Designing a nanobody against the toxin RelE

The target was the addiction module toxin RelE, from Bacteria candidate phyla: MRIPKTTKQFRRQYVKMSRSGNNIAKLEAVMKLLIRGDTLPARYKDHALKGVYHNLRDCHIEGDWLLLYELGTDHDGRKMVIFHATDTHENLFG

The starting nanobody, numbered sequentially along its chain, was: QWQLVESGGGLVQAGGSLRLSCTASGFVSRILFSAWYRQTAGNEREWVAFITSDGDTEYAKSVKGRFTISRDNAKNTVYLQMNSLKPEDTAVYYCATLGVYRGEGLGDHWGQGTPVTVSS

A model of the two together, with the target as the first chain:
């Protein structure tokens, strides 16, 4: 189990992706897996990012729709997941 | 205005029980994650328990076996049943949620807190 947190950027992009006709339930399903601490199925192509993003992980919700997140621990040693961004590959990395 | 409202706190003797409630004020479509935290004066908030939308739960070691987190999705309410209370459980108890709220979208919110005092 991980304690979830969201950034302001993620909350904004969540609304944007939902309004763009994307099936937001697919993003929420991945978020629930990450909160539970389950290993993501291989179809999500979960991987660590490199360089300036080395603390972030990238997974694919579907098509070119990505979720960027961070795994960490709080000062009490409890596991956390921070949802940083969600958008198309082009909009995030372009 | 969207808020979480905690209730059920108060004064109780050691060995007693309390049931805390946390209800989303305003319109909420769904709750993805809920947790209880507590805070004593001069300290940071510590987590107590959490529950996912799928019903998975986890507890802090100090409360496991004594406290039970549960939810009622129809009422958008999360409960903390606290049994076998000890003076060290004295704190202000806060609920936190990650949920989807009309007019706001996704958000993580905290309640105002409900004080619990356990006397010896």
């Amino acid at each position: 189990m991980r304690i979830p947190k969201t950034t302001k950027q993620f909350r904004r992009q969540y609304v944007k992706m939902s309004r763009s006709g994307n099936n937001i339930a697919k993003l929420e399903a991945v978020m629930k897996l990450l909160i539970r601490g389950d290993t993501l199925p291989a179809r999500y192509k979960d991987h660590a990012l490199k360089g300036v993003y080395h603390n972030l992980r990238d997974c694919h919700i579907e098509g070119d729709w990505l979720l960027l997140y961070e795994l960490g621990t709080d000062h009490d040693g409890r596991k956390m997941v921070i949802f940083h961004a969600t958008d198309t590959h082009e909009n995030l990395f372009g | 205005q969207w808020q979480l409202v905690e209730s059920g706190g108060g004064l109780v003797q050691a060995g007693g029980s309390l049931r805390l409630s946390c209800t989303a004020s305003g319109f909420v479509s769904r709750i993805l994650f809920s947790a209880w935290y507590r805070q004593t004066a001069g300290n940071e908030r510590e987590w107590v328990a959490f529950i996912t939308s799928d019903g998975d739960t986890e507890y802090a070691k100090s409360v496991k076996g004594r406290f039970t987190i549960s939810r009622d999705n129809a009422k958008n309410t999360v409960y903390l049943q606290m049994n076998s209370l000890k003076p060290e459980d004295t704190a202000v108890y806060y609920c936190a949620t990650l949920g989807v709220y009309r007019g706001e979208g996704l958000g993580d919110h905290w309640g105002q807190g409900t004080p619990v005092t356990v006397s010896s």

All structures and binding effects described here were computed, and none was tested experimentally.

Applied to the starting binder, D56->W was predicted to be detrimental to binding. In CDR2, D56 had formed a salt bridge with the target's R36. Tryptophan lay against that arginine but could not pair with its charge, and the binder's R30 also lost a hydrogen bond to target Y14. The starting sequence remained the working design.

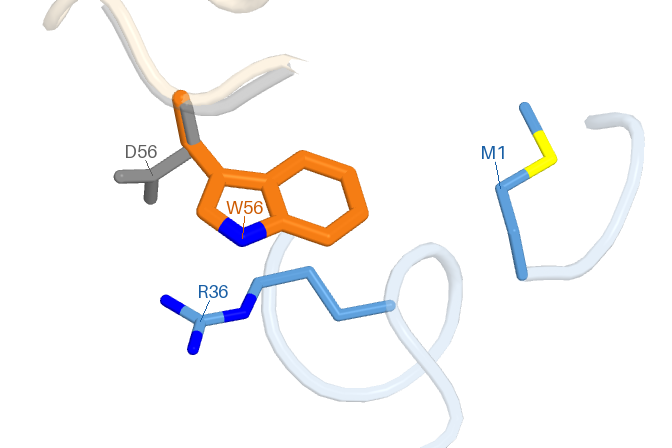
D56->W near target M1 and R36, with the old binder overlaid on the new pose, the old side chain gray, the new one orange and target residues blue. In every panel, a dashed line is a polar contact in that particular model; the text follows the consensus of the predictions, so the two can differ.

Swapped into the working design, E58->K impaired predicted binding. E58, also in CDR2, had rested against the target's M1. The mutant could not be placed reliably on RelE, so its contacts offered no explanation for the cost of reversing this charge.

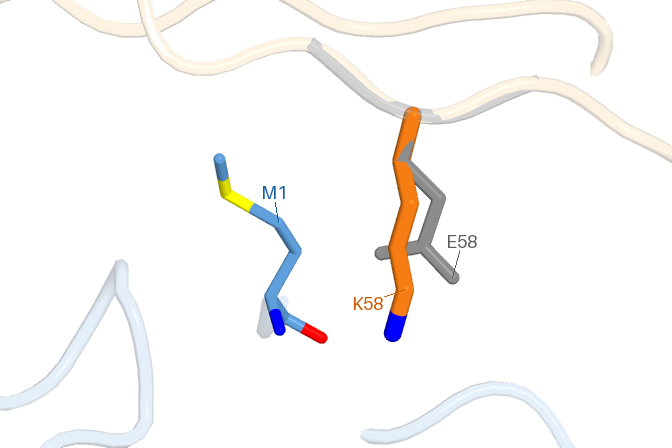
E58->K beside target M1, with the mutant overlaid on the earlier pose.

In the presence of L32->Y, modeled binding appeared diminished. This CDR1 leucine had packed against E28 on a target helix, and the mutant had no dependable binding orientation. The larger ring may have fitted that spot poorly.

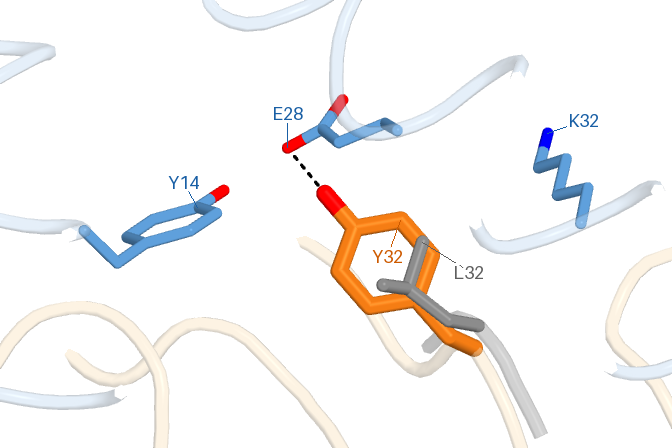
L32->Y with target Y14, E28 and K32.

According to the prediction, the D108->Q mutant bound far worse than the working design. In CDR3, D108 had made a hydrogen bond to target T6 and a salt bridge with target R11. No convincing complex emerged with glutamine, which is longer and uncharged, suggesting that R11 needed an acidic partner.

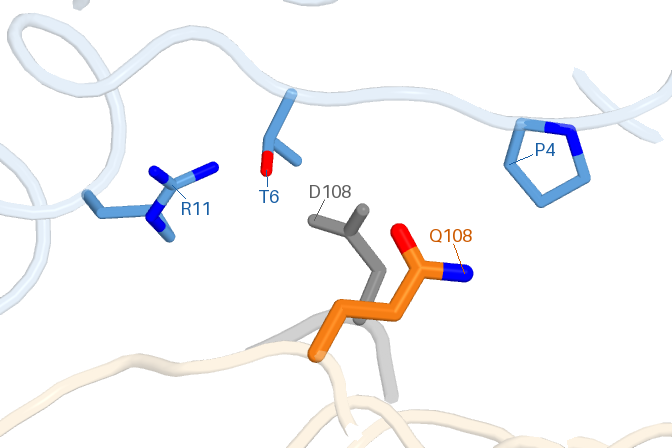
D108->Q with target P4, T6 and R11.

Applied together, T52->D/S53->D/D108->N were predicted to harm binding. The binder's T52 had touched target M1, S53 had hydrogen-bonded to target K32, and D108 had held target T6 and R11. With all three changed and the new arrangement uncertain, no single mutation could be blamed.

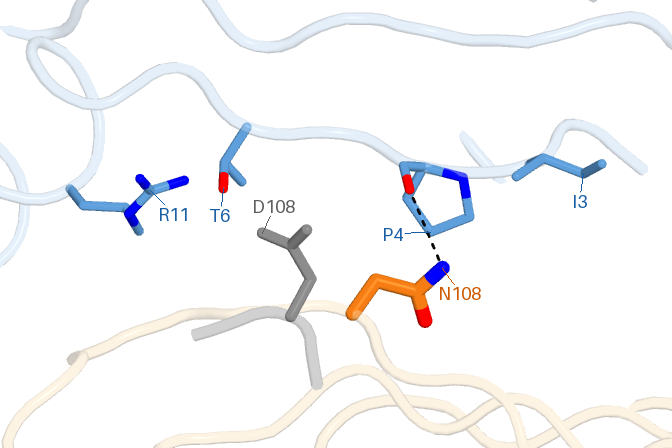
D108->N with target I3, P4, T6 and R11.

Introduced into the working design, F33->Y/G107->D/D108->N boosted predicted binding, and all three were carried forward. Y33 kept the phenylalanine's packing against target P4 and I35. Where G107 had only grazed target R11, D107 formed a salt bridge with it and a hydrogen bond to target T6, taking over the former role of D108. N108 instead lay against target P4 and hydrogen-bonded to its backbone.

The binder also shifted. Among other changes, its L32 reached target K32 and its R45 backbone bonded to target R78, while its D56 lost the salt bridge to target R36. This mutant alone could not show how much each mutation contributed.

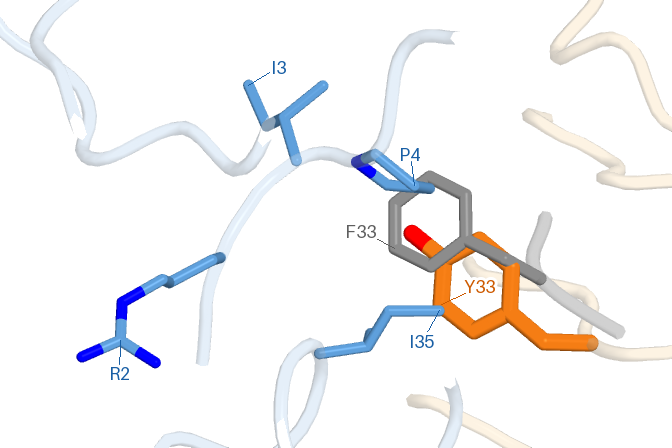
F33->Y with target R2, I3, P4 and I35.

With R30->T/Y33->W/G105->N present, modeled binding appeared greatly diminished, and no reliable complex was found. The mutations removed R30's salt bridge to target E28, enlarged the ring facing target P4 and I35, and replaced a glycine that had skimmed target R11, Y14 and V15. Lost charge, crowding or reduced loop flexibility could each have mattered.

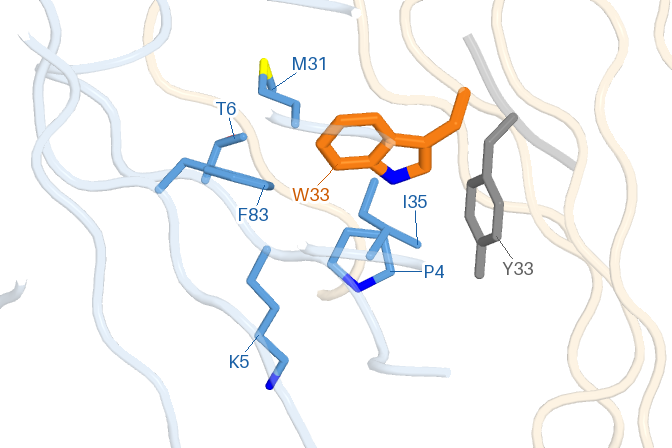
Y33->W with target P4, K5, T6, M31, I35 and F83.

The prediction had the Y33->F/G105->E/D107->Q mutant binding worse than the working design. In a shifted complex, F33 retained target I35 but lost P4, and E105 merely brushed target V15. Q107 made neither the salt bridge to target R11 nor the hydrogen bond to target T6, a plausible but unisolated cause of the decline.

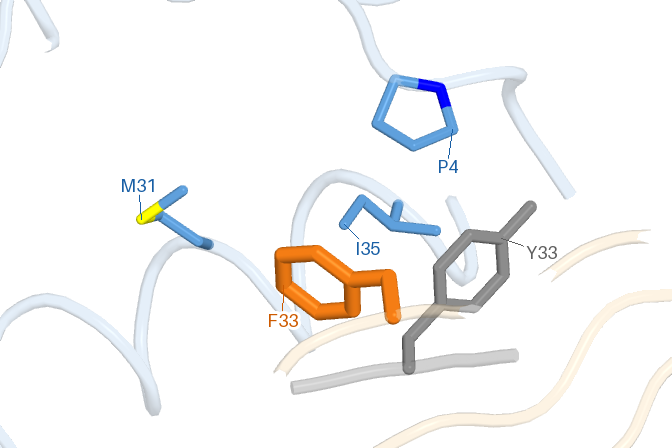
Y33->F with target P4, M31 and I35.

Applied alone, Y33->H was predicted to be highly detrimental to binding. Tyrosine had covered the target's nonpolar P4 and I35, whereas the mutant had no well-defined position. The more polar histidine ring probably suited that greasy patch poorly.

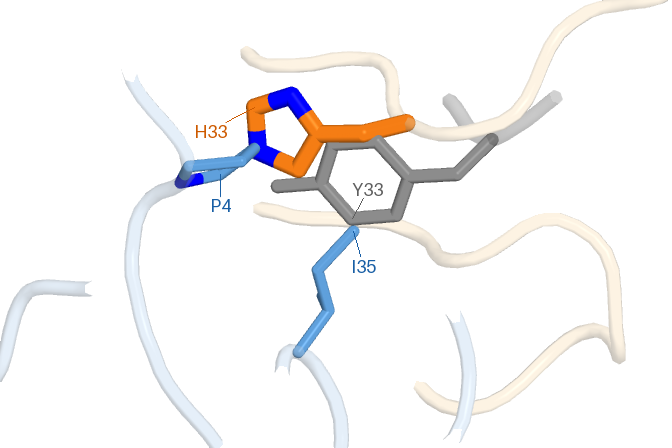
Y33->H with target P4 and I35.

Swapped into the working design, the reversion D107->G weakened predicted binding. Glycine gave up the hydrogen bond to target T6 and the salt bridge with target R11, and the return of the binder's D56 bridge to target R36 did not compensate. This isolated D107 as a useful part of the earlier triple mutation.

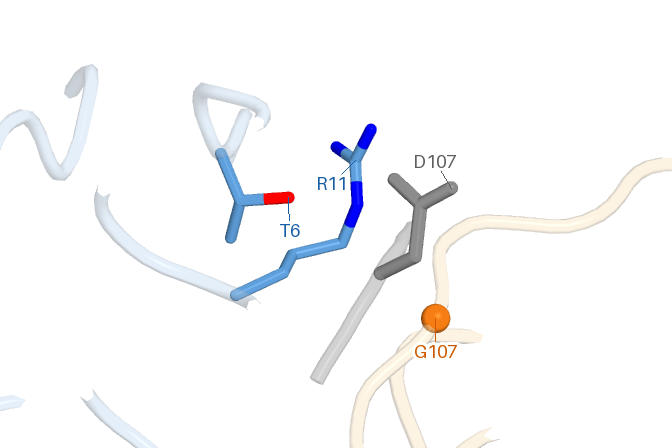
D107->G with target T6 and R11.

In the presence of Y33->R, computed binding fell sharply. No trustworthy arrangement replaced the tyrosine's contacts with target P4 and I35. Burying a charge against nonpolar side chains is costly, which may have been the problem here.

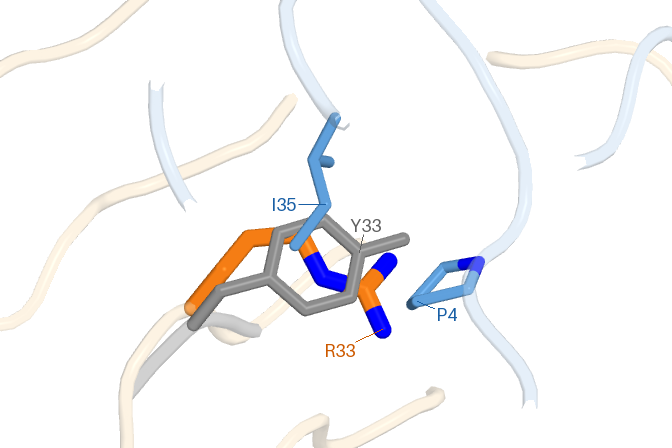
Y33->R near target P4 and I35, with the mutant overlaid on the earlier pose.

According to the prediction, the T52->D mutant bound better than the working design, and it took over that role. By this stage T52 had no consistent target contact. D52 only just reached target K32, and the binder's R45 lost its backbone bond to target R78, so the contacts did not readily explain the gain. Attraction to the lysine's positive charge was one possibility. The same mutation had earlier belonged to a losing trio, on a different background.

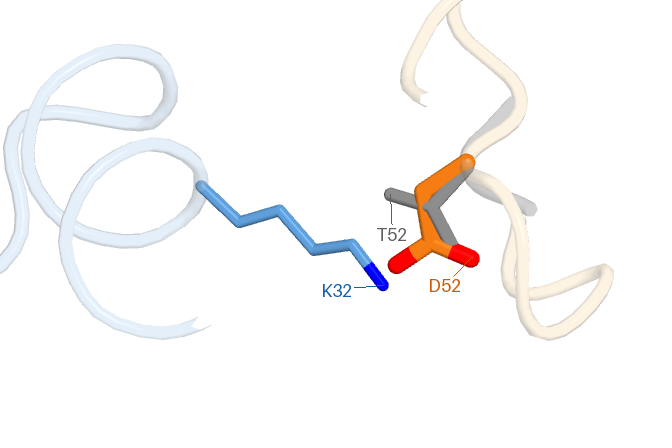
T52->D beside target K32.

Applied to this updated binder, L32->N was predicted to be very damaging to binding. Leucine had leaned on target E28, and the asparagine mutant could not be positioned with confidence. Together with the tyrosine result, this suggested a preference for a medium-sized nonpolar side chain.

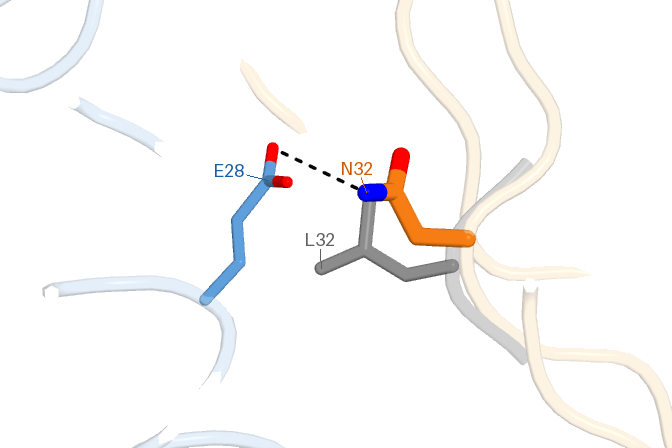
L32->N beside target E28.

Placed in the working design, V100->I/G105->Q/N108->I severely impaired predicted binding and left the complex poorly defined. V100 had packed against target Y14, G105 had lightly touched target R11, and N108 had bonded to the backbone of target P4. An isoleucine side chain cannot make that hydrogen bond, though added bulk at the other two positions may also have hurt.

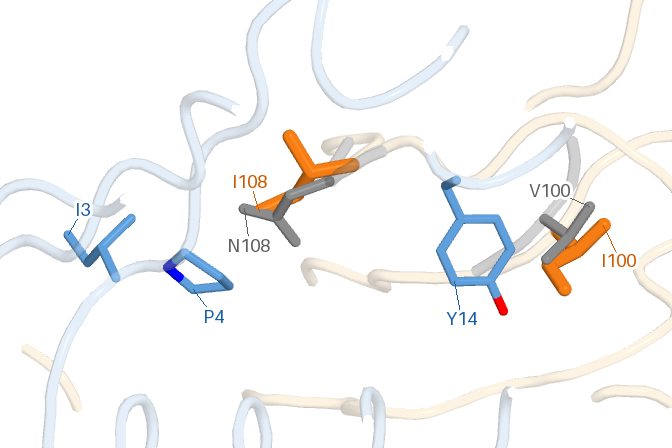
N108->I and V100->I with target I3, P4 and Y14.

With L106->F present, modeled binding appeared much reduced. This CDR3 leucine had nestled among target F10, Y14 and M31 while its backbone hydrogen-bonded to target T6. The mutant found no clear placement, perhaps because a rigid ring was too large for that hydrophobic site.

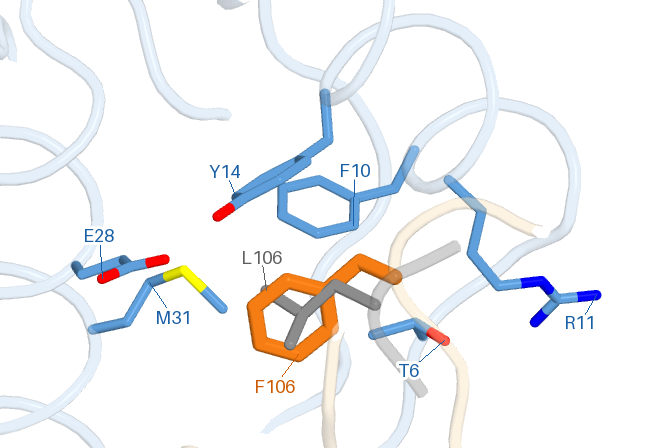
L106->F with target T6, F10, R11, Y14, E28 and M31.

By the prediction, the L98->T mutant bound far worse than the working design. L98 in CDR3 had pressed against target P4, and the mutant's contacts could not be established. Shorter, more polar threonine probably covered the proline less well.

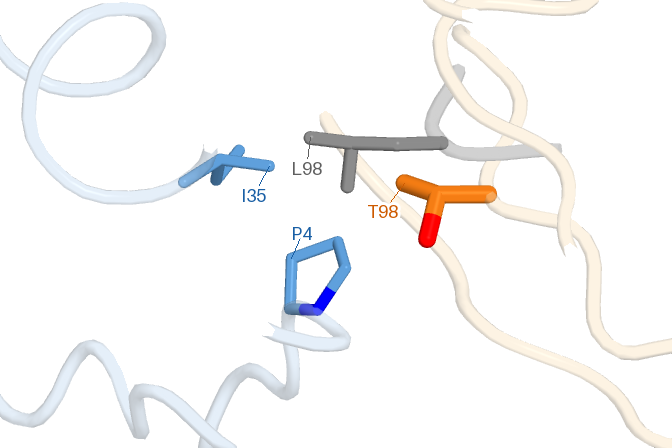
L98->T with target P4 and I35.

Applied to the working design, Y33->V was predicted to be highly beneficial for binding, and it was kept. Tyrosine had contacted target M1, P4 and I35. Valine packed against I35 alone, and the binder's R45 regained its backbone bond to target R78. A compact nonpolar side chain may have let the surfaces settle together better, although the contacts alone did not explain so large a gain.

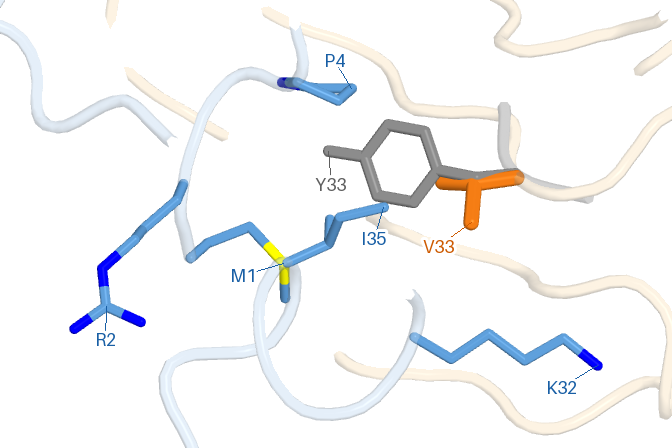
Y33->V with target M1, R2, P4, K32 and I35.

The best design overall carried F33->V/T52->D/G107->D/D108->N and was predicted to bind far better than the start: QWQLVESGGGLVQAGGSLRLSCTASGFVSRILVSAWYRQTAGNEREWVAFIDSDGDTEYAKSVKGRFTISRDNAKNTVYLQMNSLKPEDTAVYYCATLGVYRGEGLDNHWGQGTPVTVSS

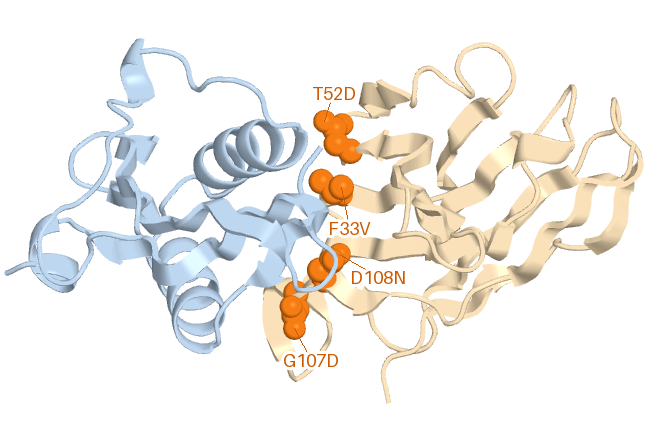
The final complex, with the target pale blue, the binder pale orange and side chains that differ from the start as orange spheres.

Against RelE, the predictions favored closely fitted nonpolar side chains at the heart of the interface: binder L106 against target F10, Y14 and M31, L98 against target P4, L32 against target E28, M31 and K32, and V33 against target I35. At position 33, valine outperformed tyrosine despite touching less of the target.

Around these, they favored acidic side chains facing the target's positive charges. The best-supported were binder D107, which engaged target R11 and T6, and D52 near target K32. In the final model, the binder's D54 and E58 also paired with target K32 and R36, its R30 paired with target E28, and its N108 bonded to the backbone of target P4. Binder framework residues extended the interface over target M1, I3 and R78.

The predictions argued against aromatic replacements for binder L32 or L106, small polar residues at 32 or 98, histidine or arginine at 33, tryptophan at 56 and lysine at 58. They also consistently disfavored removing the aspartate that partnered the target's R11 without supplying another.